# Mutating an antibody Fv against a Sphingomonadaceae DUF1330 domain-containing protein

Target (residues unprefixed): MAALMIIYMNITDDSWMESYFAEVPKLLAEYGAETIAGSRHIMRIEGAMPEPDRMAVLRFPSIDAIERFMADERYQPWRQERQRGAAAEIFVFDNAVKRGELA

Starting Fv (heavy H: and light L:, each numbered sequentially): VH: QVQLVQSGAEVKKPGASVKVSCKASGYTFTDYKISWVRQAPGQGLEWMGWINPYFGSTNYAQKLQGRVTMTTDTSTSTAYMELRSLRSDDTAVYYCARGIQDRKSGFGLWGRGTLVTVSS VL: DIQMTQSPSSVSASVGDRVTITCRASQGISYYLAWYQQKPGKAPKLLIYAAKTLQSGVPSRFSGSGSGTDFTLTISSLQPEDFATYYCQQNYLTPYTFGGGTKVEIK

Folding the sequences together gives this model.
Amino acid sequence: MAALMIIYMNITDDSWMESYFAEVPKLLAEYGAETIAGSRHIMRIEGAMPEPDRMAVLRFPSIDAIERFMADERYQPWRQERQRGAAAEIFVFDNAVKRGELA
Amino acid sequence: QVQLVQSGAEVKKPGASVKVSCKASGYTFTDYKISWVRQAPGQGLEWMGWINPYFGSTNYAQKLQGRVTMTTDTSTSTAYMELRSLRSDDTAVYYCARGIQDRKSGFGLWGRGTLVTVSS
Amino acid sequence: DIQMTQSPSSVSASVGDRVTITCRASQGISYYLAWYQQKPGKAPKLLIYAAKTLQSGVPSRFSGSGSGTDFTLTISSLQPEDFATYYCQQNYLTPYTFGGGTKVEIK
Repeated sequence: MAALMIIYMNITDDSWMESYFAEVPKLLAEYGAETIAGSRHIMRIEGAMPEPDRMAVLRFPSIDAIERFMADERYQPWRQERQRGAAAEIFVFDNAVKRGELA
Repeated sequence: QVQLVQSGAEVKKPGASVKVSCKASGYTFTDYKISWVRQAPGQGLEWMGWINPYFGSTNYAQKLQGRVTMTTDTSTSTAYMELRSLRSDDTAVYYCARGIQDRKSGFGLWGRGTLVTVSS
Repeated sequence: DIQMTQSPSSVSASVGDRVTITCRASQGISYYLAWYQQKPGKAPKLLIYAAKTLQSGVPSRFSGSGSGTDFTLTISSLQPEDFATYYCQQNYLTPYTFGGGTKVEIK
């Protein structure tokens, strides 16, 4: 069952980003990941959460694929660099519910 | 070079309005919010609000709500702050400021300030 | 609104002294805290952002620490050019409020 990863990110140091975004997509592709959307232009419509600097949506084949990617030892140095220069809120969910069942 | 150039000093009477300009150069204007900060003589810094040139959206300090309007002209890369119904305690230096990049990094780029004097 | 309480309001110090300025937020702001230096007649100058990251071109004698609600700016060995007023600012939630300032004066 396909899974979505929603990322909200606030950046404090961008020195990690060029190399991260050159290399990490290759690893993401091994896990079947696909970038669905991304933007640096964010508008809060409602709520009190601080506006993120970046938002992205990725699709993976499953939640299990997400978990394996996040645990991959090849990713850990990249994850540490990202965490040094940014604060991310990352949420995942699967599309197990047909339209209208959440109402 | 990256800079913010502000309009010159203004003298106003109570009840009038003032509109201060802030011309940006050396970067993509719509990529960054512009904040306005004022400082009364001998006092600290007061954040007034921001405008996001990409969306045209604003956020104003509640103290100034109803009296302040921030706008931009993207064709000239210029931000404007208008303060209405001026009072003597609005006498201050008004700064425009921008972050280092569009992120939570504080204000690394400042205009030189515009003195607005409100006197009868 | 998040209140930023800065202390002391002033400090008298000599060249070479270690100066410590504190800033307290009325609620958690994570590390979204900046420090500025301002000299008379000039715009503020960013020293530190994200609580502890030194802005480019700022001398290493300046350092920041803290997270959550309690933050500190330290000048390890005060220099003649450091006599100025210092402000903290939170940029966690609008309005992005400043502390009341700390004036560092020559003793």

All structures and binding effects here were computed, not measured.

## The His41 and Pro50 patches and their surroundings

Mutant 1 combined H:Y54L and L:L93I, where H:Tyr54 had rested against His41 and L:Leu93 against Pro50. Its predicted grip on the target loosened. No reliable pose emerged to explain why, and the starting Fv remained the parent sequence.

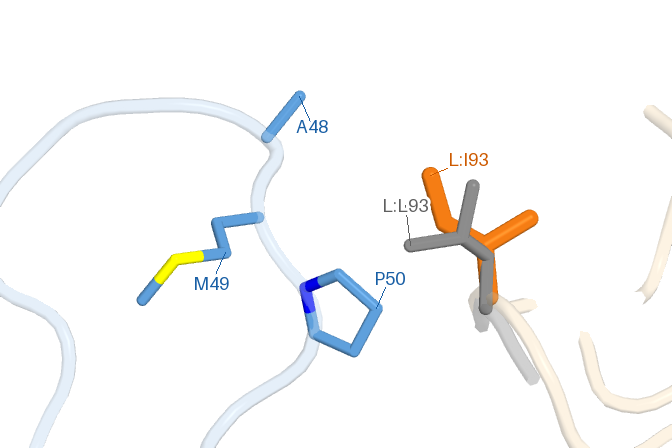
L:L93I near Ala48, Met49 and Pro50, overlaid on the parent pose (old side chain gray, new orange, target blue). Each close-up shows one of several predicted models, with close polar atoms joined by dashes; the text follows the consensus of the predictions, so the two can differ.

Mutant 2 carried H:F55L and H:D102Q. H:Phe55 had covered His41, Ile42 and Met43, while H:Asp102 had formed a salt bridge with Arg54. The complex was predicted to be less stable. Its geometry was too uncertain to interpret, and both mutations were dropped.

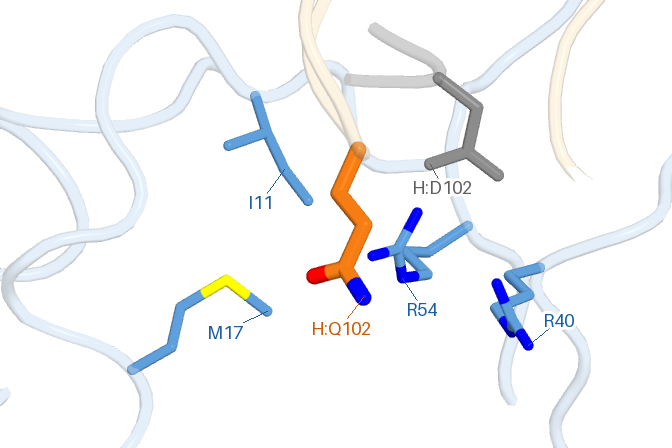
H:D102Q near Arg40 and Arg54, overlaid on the parent pose.

Mutant 3 introduced H:N52R, H:Q101F, L:Y31L and L:T53R. H:Asn52 had grazed Ile42, H:Gln101 had hydrogen-bonded to Asp14, L:Tyr31 had lain against Thr12 and Ala87, and L:Thr53 had lacked a steady partner. The mutations boosted computed affinity, and this became the parent sequence.

H:Arg52 bonded to the Ile42 backbone and paired with Glu51, while L:Arg53 paired with Asp13. L:Leu31 kept only Thr12, and H:Phe101 made no lasting contact. H:Asp102 also gained a salt bridge to Arg40, and H:Arg103 a bond to the Ile11 backbone. Matching two target carboxylates with arginines plausibly helped, although neither was tested alone.

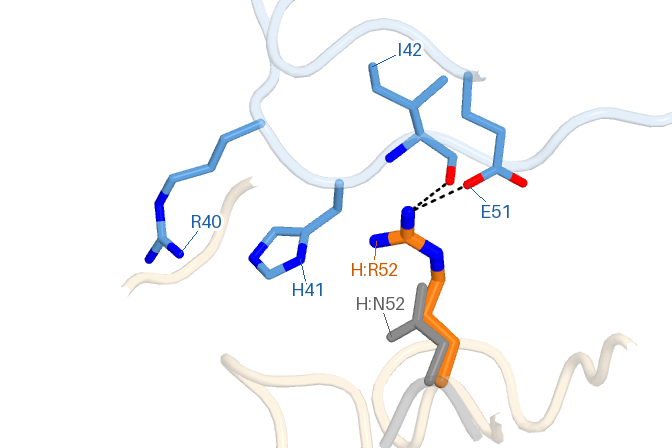
H:N52R with Arg40, His41, Ile42 and Glu51.

Mutant 4 made H:F55W, over His41 to Met43, and L:R53F, at the Asp13 salt bridge. In silico, the pair lowered affinity and was discarded. H:Trp55 bonded to the His41 backbone but lost Ile42. L:Phe53 lay against Thr12 and Asp13, where a neutral ring was probably a poor substitute for a positive charge.

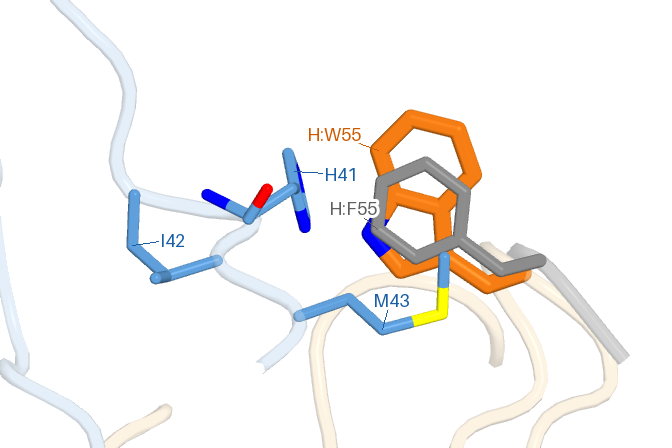
H:F55W with His41, Ile42 and Met43.

## Around Asp53 and Arg44

Mutant 5 paired H:Y54Q, at the His41 contact, with H:D102V, at the salt bridges to Arg40 and Arg54. Its modelled grip loosened greatly, so the parent sequence stood. Without a dependable pose, the cause remained unclear.

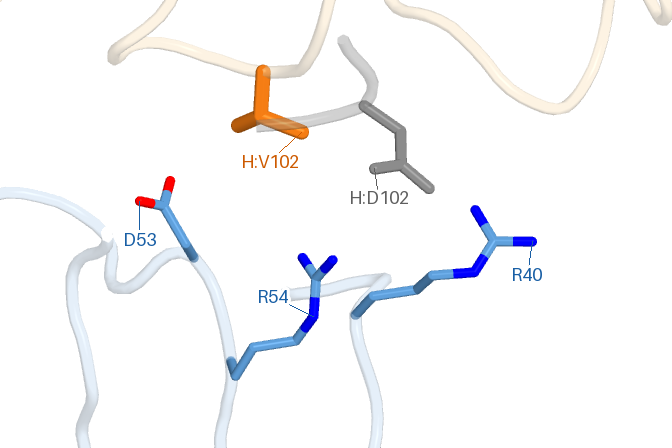
H:D102V near Arg40, Asp53 and Arg54, overlaid on the parent pose.

Mutant 6 carried H:D102S and H:R103E. H:Asp102 had bridged to Arg40 and Arg54, while H:Arg103 had paired with Asp14 and touched Ile11 and Asp53. The computed complex was more stable, and both mutations were kept.

The pose shifted: H:Ser102 hydrogen-bonded to Asp53, H:Phe101 settled onto Ile11 and Thr12, and H:Asp31 leaned on Arg40. H:Glu103 sat near the like-charged Glu51, so the gain may have come from reseating the loop rather than from the glutamate's own contacts.

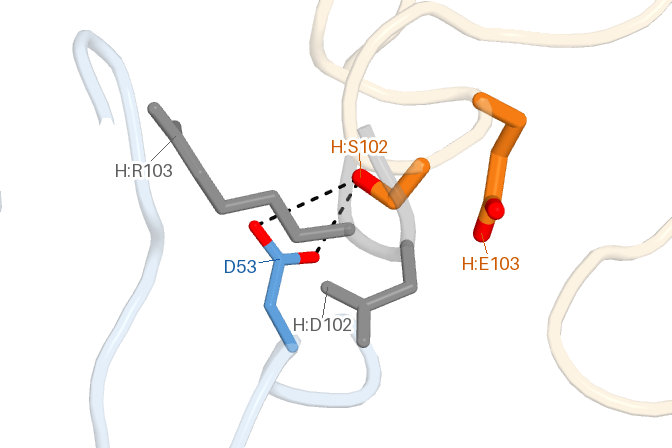
H:R103E and H:D102S near Asp53, with the earlier binder overlaid on the new pose.

Mutant 7 introduced H:W50F and L:T94I at positions without steady target contacts. The mutations boosted predicted affinity and joined the parent sequence. H:Phe50 still had no partner, and L:Ile94 only brushed Arg44. H:Phe55 gained packing against Ile42 as H:Arg52 lost its backbone bond there. These small changes did not readily explain the gain.

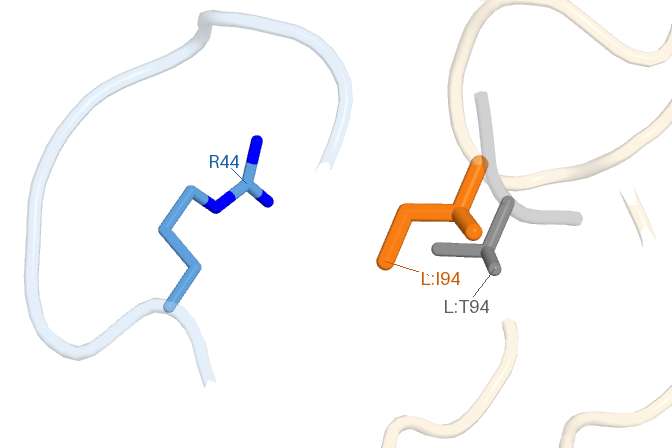
L:T94I with Arg44.

Mutant 8 made two reversions, H:E103R near Glu51 and L:I94T beside Arg44. In silico, they lowered affinity sharply and were dropped. No trustworthy pose was found. Arginine may have been incompatible with the reseated loop, but its effect was not isolated.

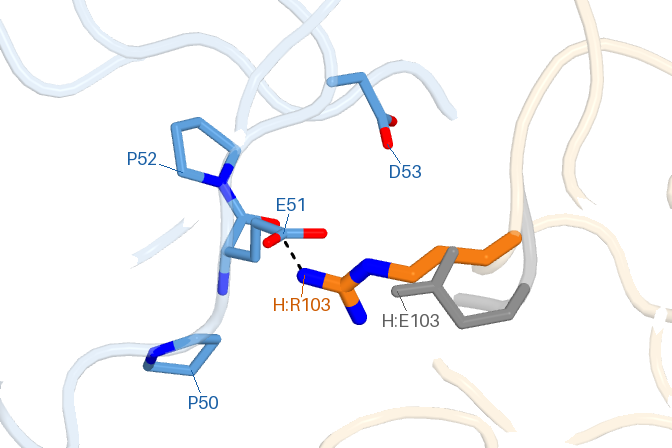
H:E103R with Pro50, Glu51, Pro52 and Asp53.

## Arg40 and the Asn10 to Thr12 stretch

Mutant 9 combined H:Y32E and L:Y49V. H:Tyr32 had skimmed Arg40, and framework residue L:Tyr49 had hydrogen-bonded to the Thr12 backbone. The predicted grip loosened, and neither was kept. H:Glu32 gained a salt bridge to Arg40, but L:Val49 could not make the Thr12 bond, and the H:Asp31 backbone released Arg40. Those losses apparently outweighed the new charge pair.

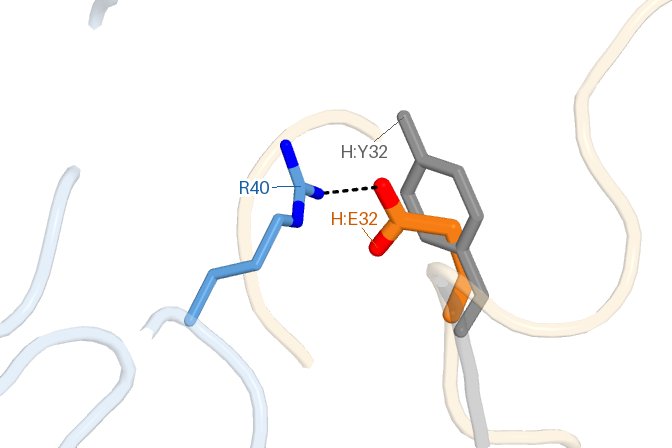
H:Y32E with Arg40.

Mutant 10 carried H:D31G, H:Y54F, H:S57G and L:Y32F. H:Asp31 had held Arg40 and H:Tyr54 had met His41; H:Ser57 had lightly touched Met43, as L:Tyr32 had Asn10 and Ala87. The modelled complex was less stable and was set aside.

H:Phe54 and H:Gly57 preserved the old contacts, and L:Phe32 packed against Asn10 and Thr12. However, H:Gly31 lost Arg40 and L:Arg53 lost Thr12, possibly costing more than the added packing supplied.

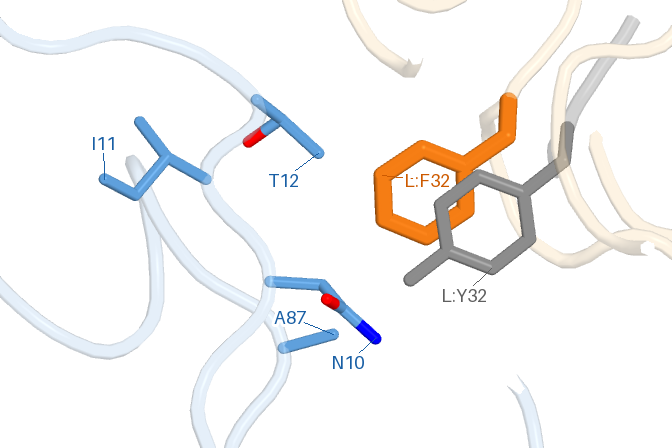
L:Y32F with Asn10, Ile11, Thr12 and Ala87.

Mutant 11 joined H:Y54L, at His41, with H:K104R. H:Lys104 had bonded to Asn10 and the Glu51 backbone while pairing with Asp53. The mutations severely compromised predicted affinity and were rejected. H:Leu54 still reached His41, but H:Arg104 retained only the Glu51 bond. The broad guanidinium group probably fitted poorly where lysine's compact tip had served three partners, though H:Y54L may have contributed.

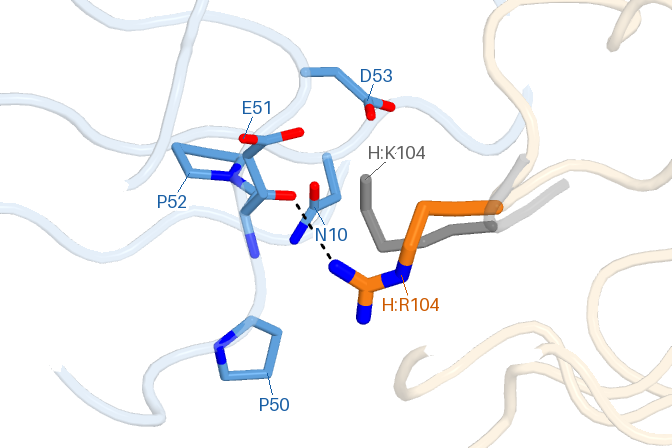
H:K104R with Asn10, Glu51 and Asp53.

## CDR-H3 and neighbouring loops

Mutant 12 made H:Y32T, at the faint Arg40 contact, and H:F101L, where the ring had spanned Ile11 to Asp14. In silico, affinity fell, leaving the parent sequence unchanged. H:Leu101 touched the same four residues, perhaps less snugly than a flat ring. H:Thr32 had no stable contact, and H:Asp31 lost its backbone bond to Arg40.

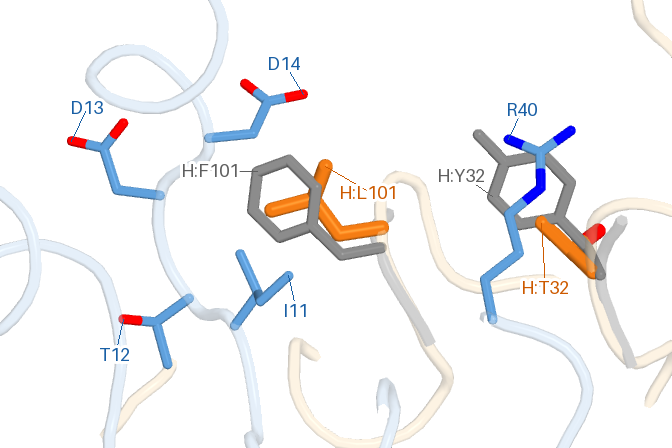
H:F101L and H:Y32T with Ile11 to Asp14 and Arg40.

Mutant 13 carried H:S102T, at the Asp53 hydrogen bond, and L:Y32H, which replaced a ring grazing Asn10 and Ala87. Its computed grip loosened, and it was dropped. H:Thr102 kept the bond and pressed against Asp53, while L:His32 made only glancing contacts. H:Phe101 lost Ile11 and L:Arg53 lost Thr12, so the extra methyl may have disturbed the fit.

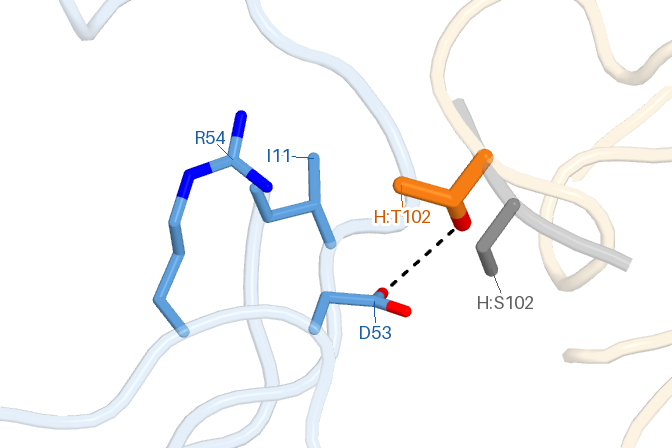
H:S102T with Ile11, Asp53 and Arg54.

Mutant 14 combined H:D31S, H:F101E, H:S102T and L:R53K. The old heavy-chain residues had engaged Arg40, Ile11 to Asp14, and Asp53, respectively; L:Arg53 had bonded to Thr12, Asp13 and the Arg84 backbone. The predicted complex was far less stable, and nothing was carried forward.

H:Glu101 bridged to Arg40 and Arg54 but gave up most of the ring's packing and sat beside the like-charged Asp14, probably a poor trade. H:Ser31 and H:Thr102 kept the existing hydrogen bonds, whereas L:Lys53 lost Thr12.

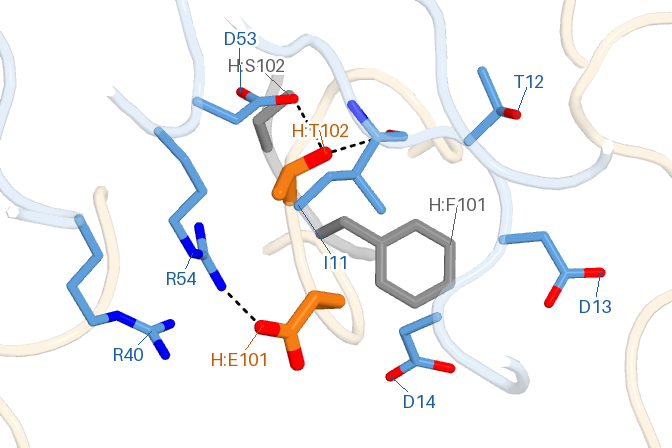
H:F101E and H:S102T with Ile11 to Asp14, Arg40, Asp53 and Arg54.

Mutant 15 introduced H:Y32V, H:R52W, H:S102T and L:A50S. H:Tyr32 had brushed Arg40, H:Arg52 had engaged Met43 and Glu51, H:Ser102 had bonded to Asp53, and L:Ala50 had abutted Thr12. The mutations heavily compromised modelled affinity and were discarded.

H:Trp52 lay against His41 without the Glu51 salt bridge, H:Thr102 lost the Asp53 bond, and neither H:Asp31 nor H:Val32 held Arg40. A new bond from L:Ser50 to the Thr12 backbone seemingly could not compensate.

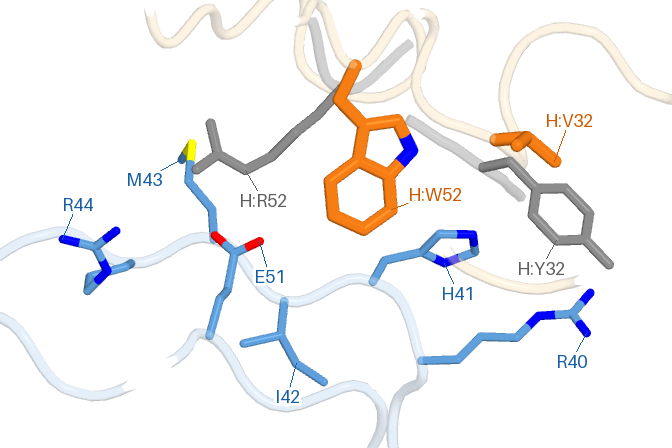
H:R52W and H:Y32V with Arg40 to Arg44 and Glu51.

Mutant 16 carried H:D31K at Arg40, H:F101D along Ile11 to Asp14, H:S102T at Asp53, and L:R53K at Thr12, Asp13 and Arg84. In silico, the set lowered affinity steeply and was not kept.

H:Lys31 put positive charge beside Arg40, and H:Asp101 negative charge beside Asp14. H:Thr102 and L:Lys53 lost hydrogen bonds. Repulsion and lost contacts likely outweighed the salt bridges from H:Asp101 to Arg40 and Arg54.

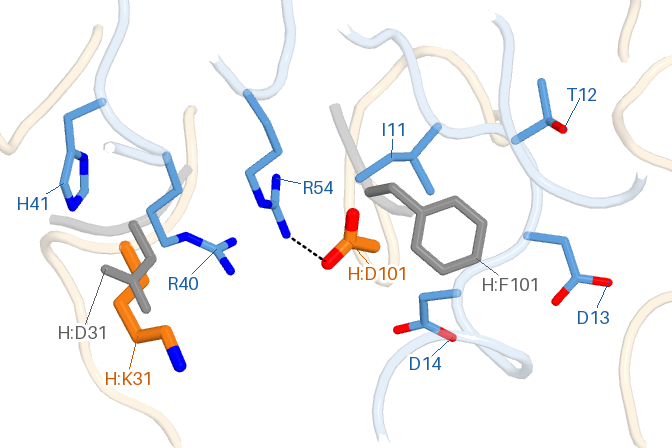
H:F101D and H:D31K with Ile11 to Asp14, Arg40, His41 and Arg54.

## The whole interface

Mutant 7 was the best design, predicted to bind far better than the start, with moderate confidence in its interface. It carried H:W50F, H:N52R, H:Q101F, H:D102S, H:R103E, L:Y31L, L:T53R and L:T94I.

Final sequence: VH: QVQLVQSGAEVKKPGASVKVSCKASGYTFTDYKISWVRQAPGQGLEWMGFIRPYFGSTNYAQKLQGRVTMTTDTSTSTAYMELRSLRSDDTAVYYCARGIFSEKSGFGLWGRGTLVTVSS VL: DIQMTQSPSSVSASVGDRVTITCRASQGISLYLAWYQQKPGKAPKLLIYAAKRLQSGVPSRFSGSGSGTDFTLTISSLQPEDFATYYCQQNYLIPYTFGGGTKVEIK

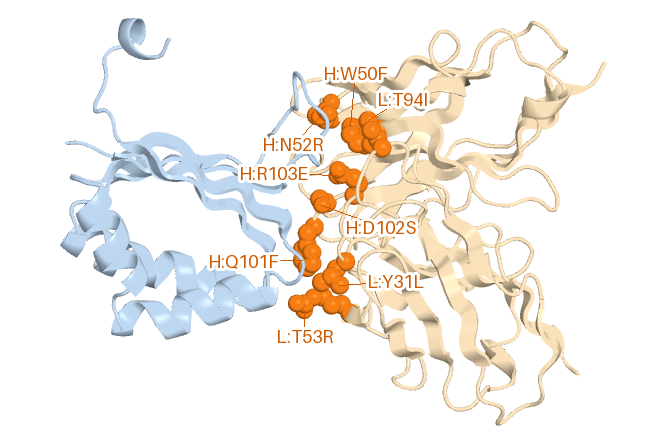
The final complex, with the target pale blue, the binder pale orange and mutated side chains as orange spheres.

Mutations always came in groups, so each positional preference remained an inference. The predictions favored specific positive side chains against the target's carboxylates: H:Lys33 and H:Arg52 at Glu51, H:Lys104 at Asp53, and L:Arg53 at Asp13. They favored aromatic packing from H:Tyr54 and H:Phe55 over His41 to Met43, and from H:Phe101 along Ile11 to Asp14, with a small, polar H:Ser102 beside H:Glu103. H:Asp31 at Arg40, L:Tyr49 and L:Ala50 at Thr12, and L:Tyr92 and L:Leu93 at Pro50 completed the interface.

The predictions disfavored mutants with leucine replacing those heavy-chain rings, acids at H:101, branched valine or threonine at H:102, or lysine and arginine exchanged at H:104 or L:53. Added salt bridges to Arg40 did not rescue mutants that gave up packing or hydrogen bonds around Thr12.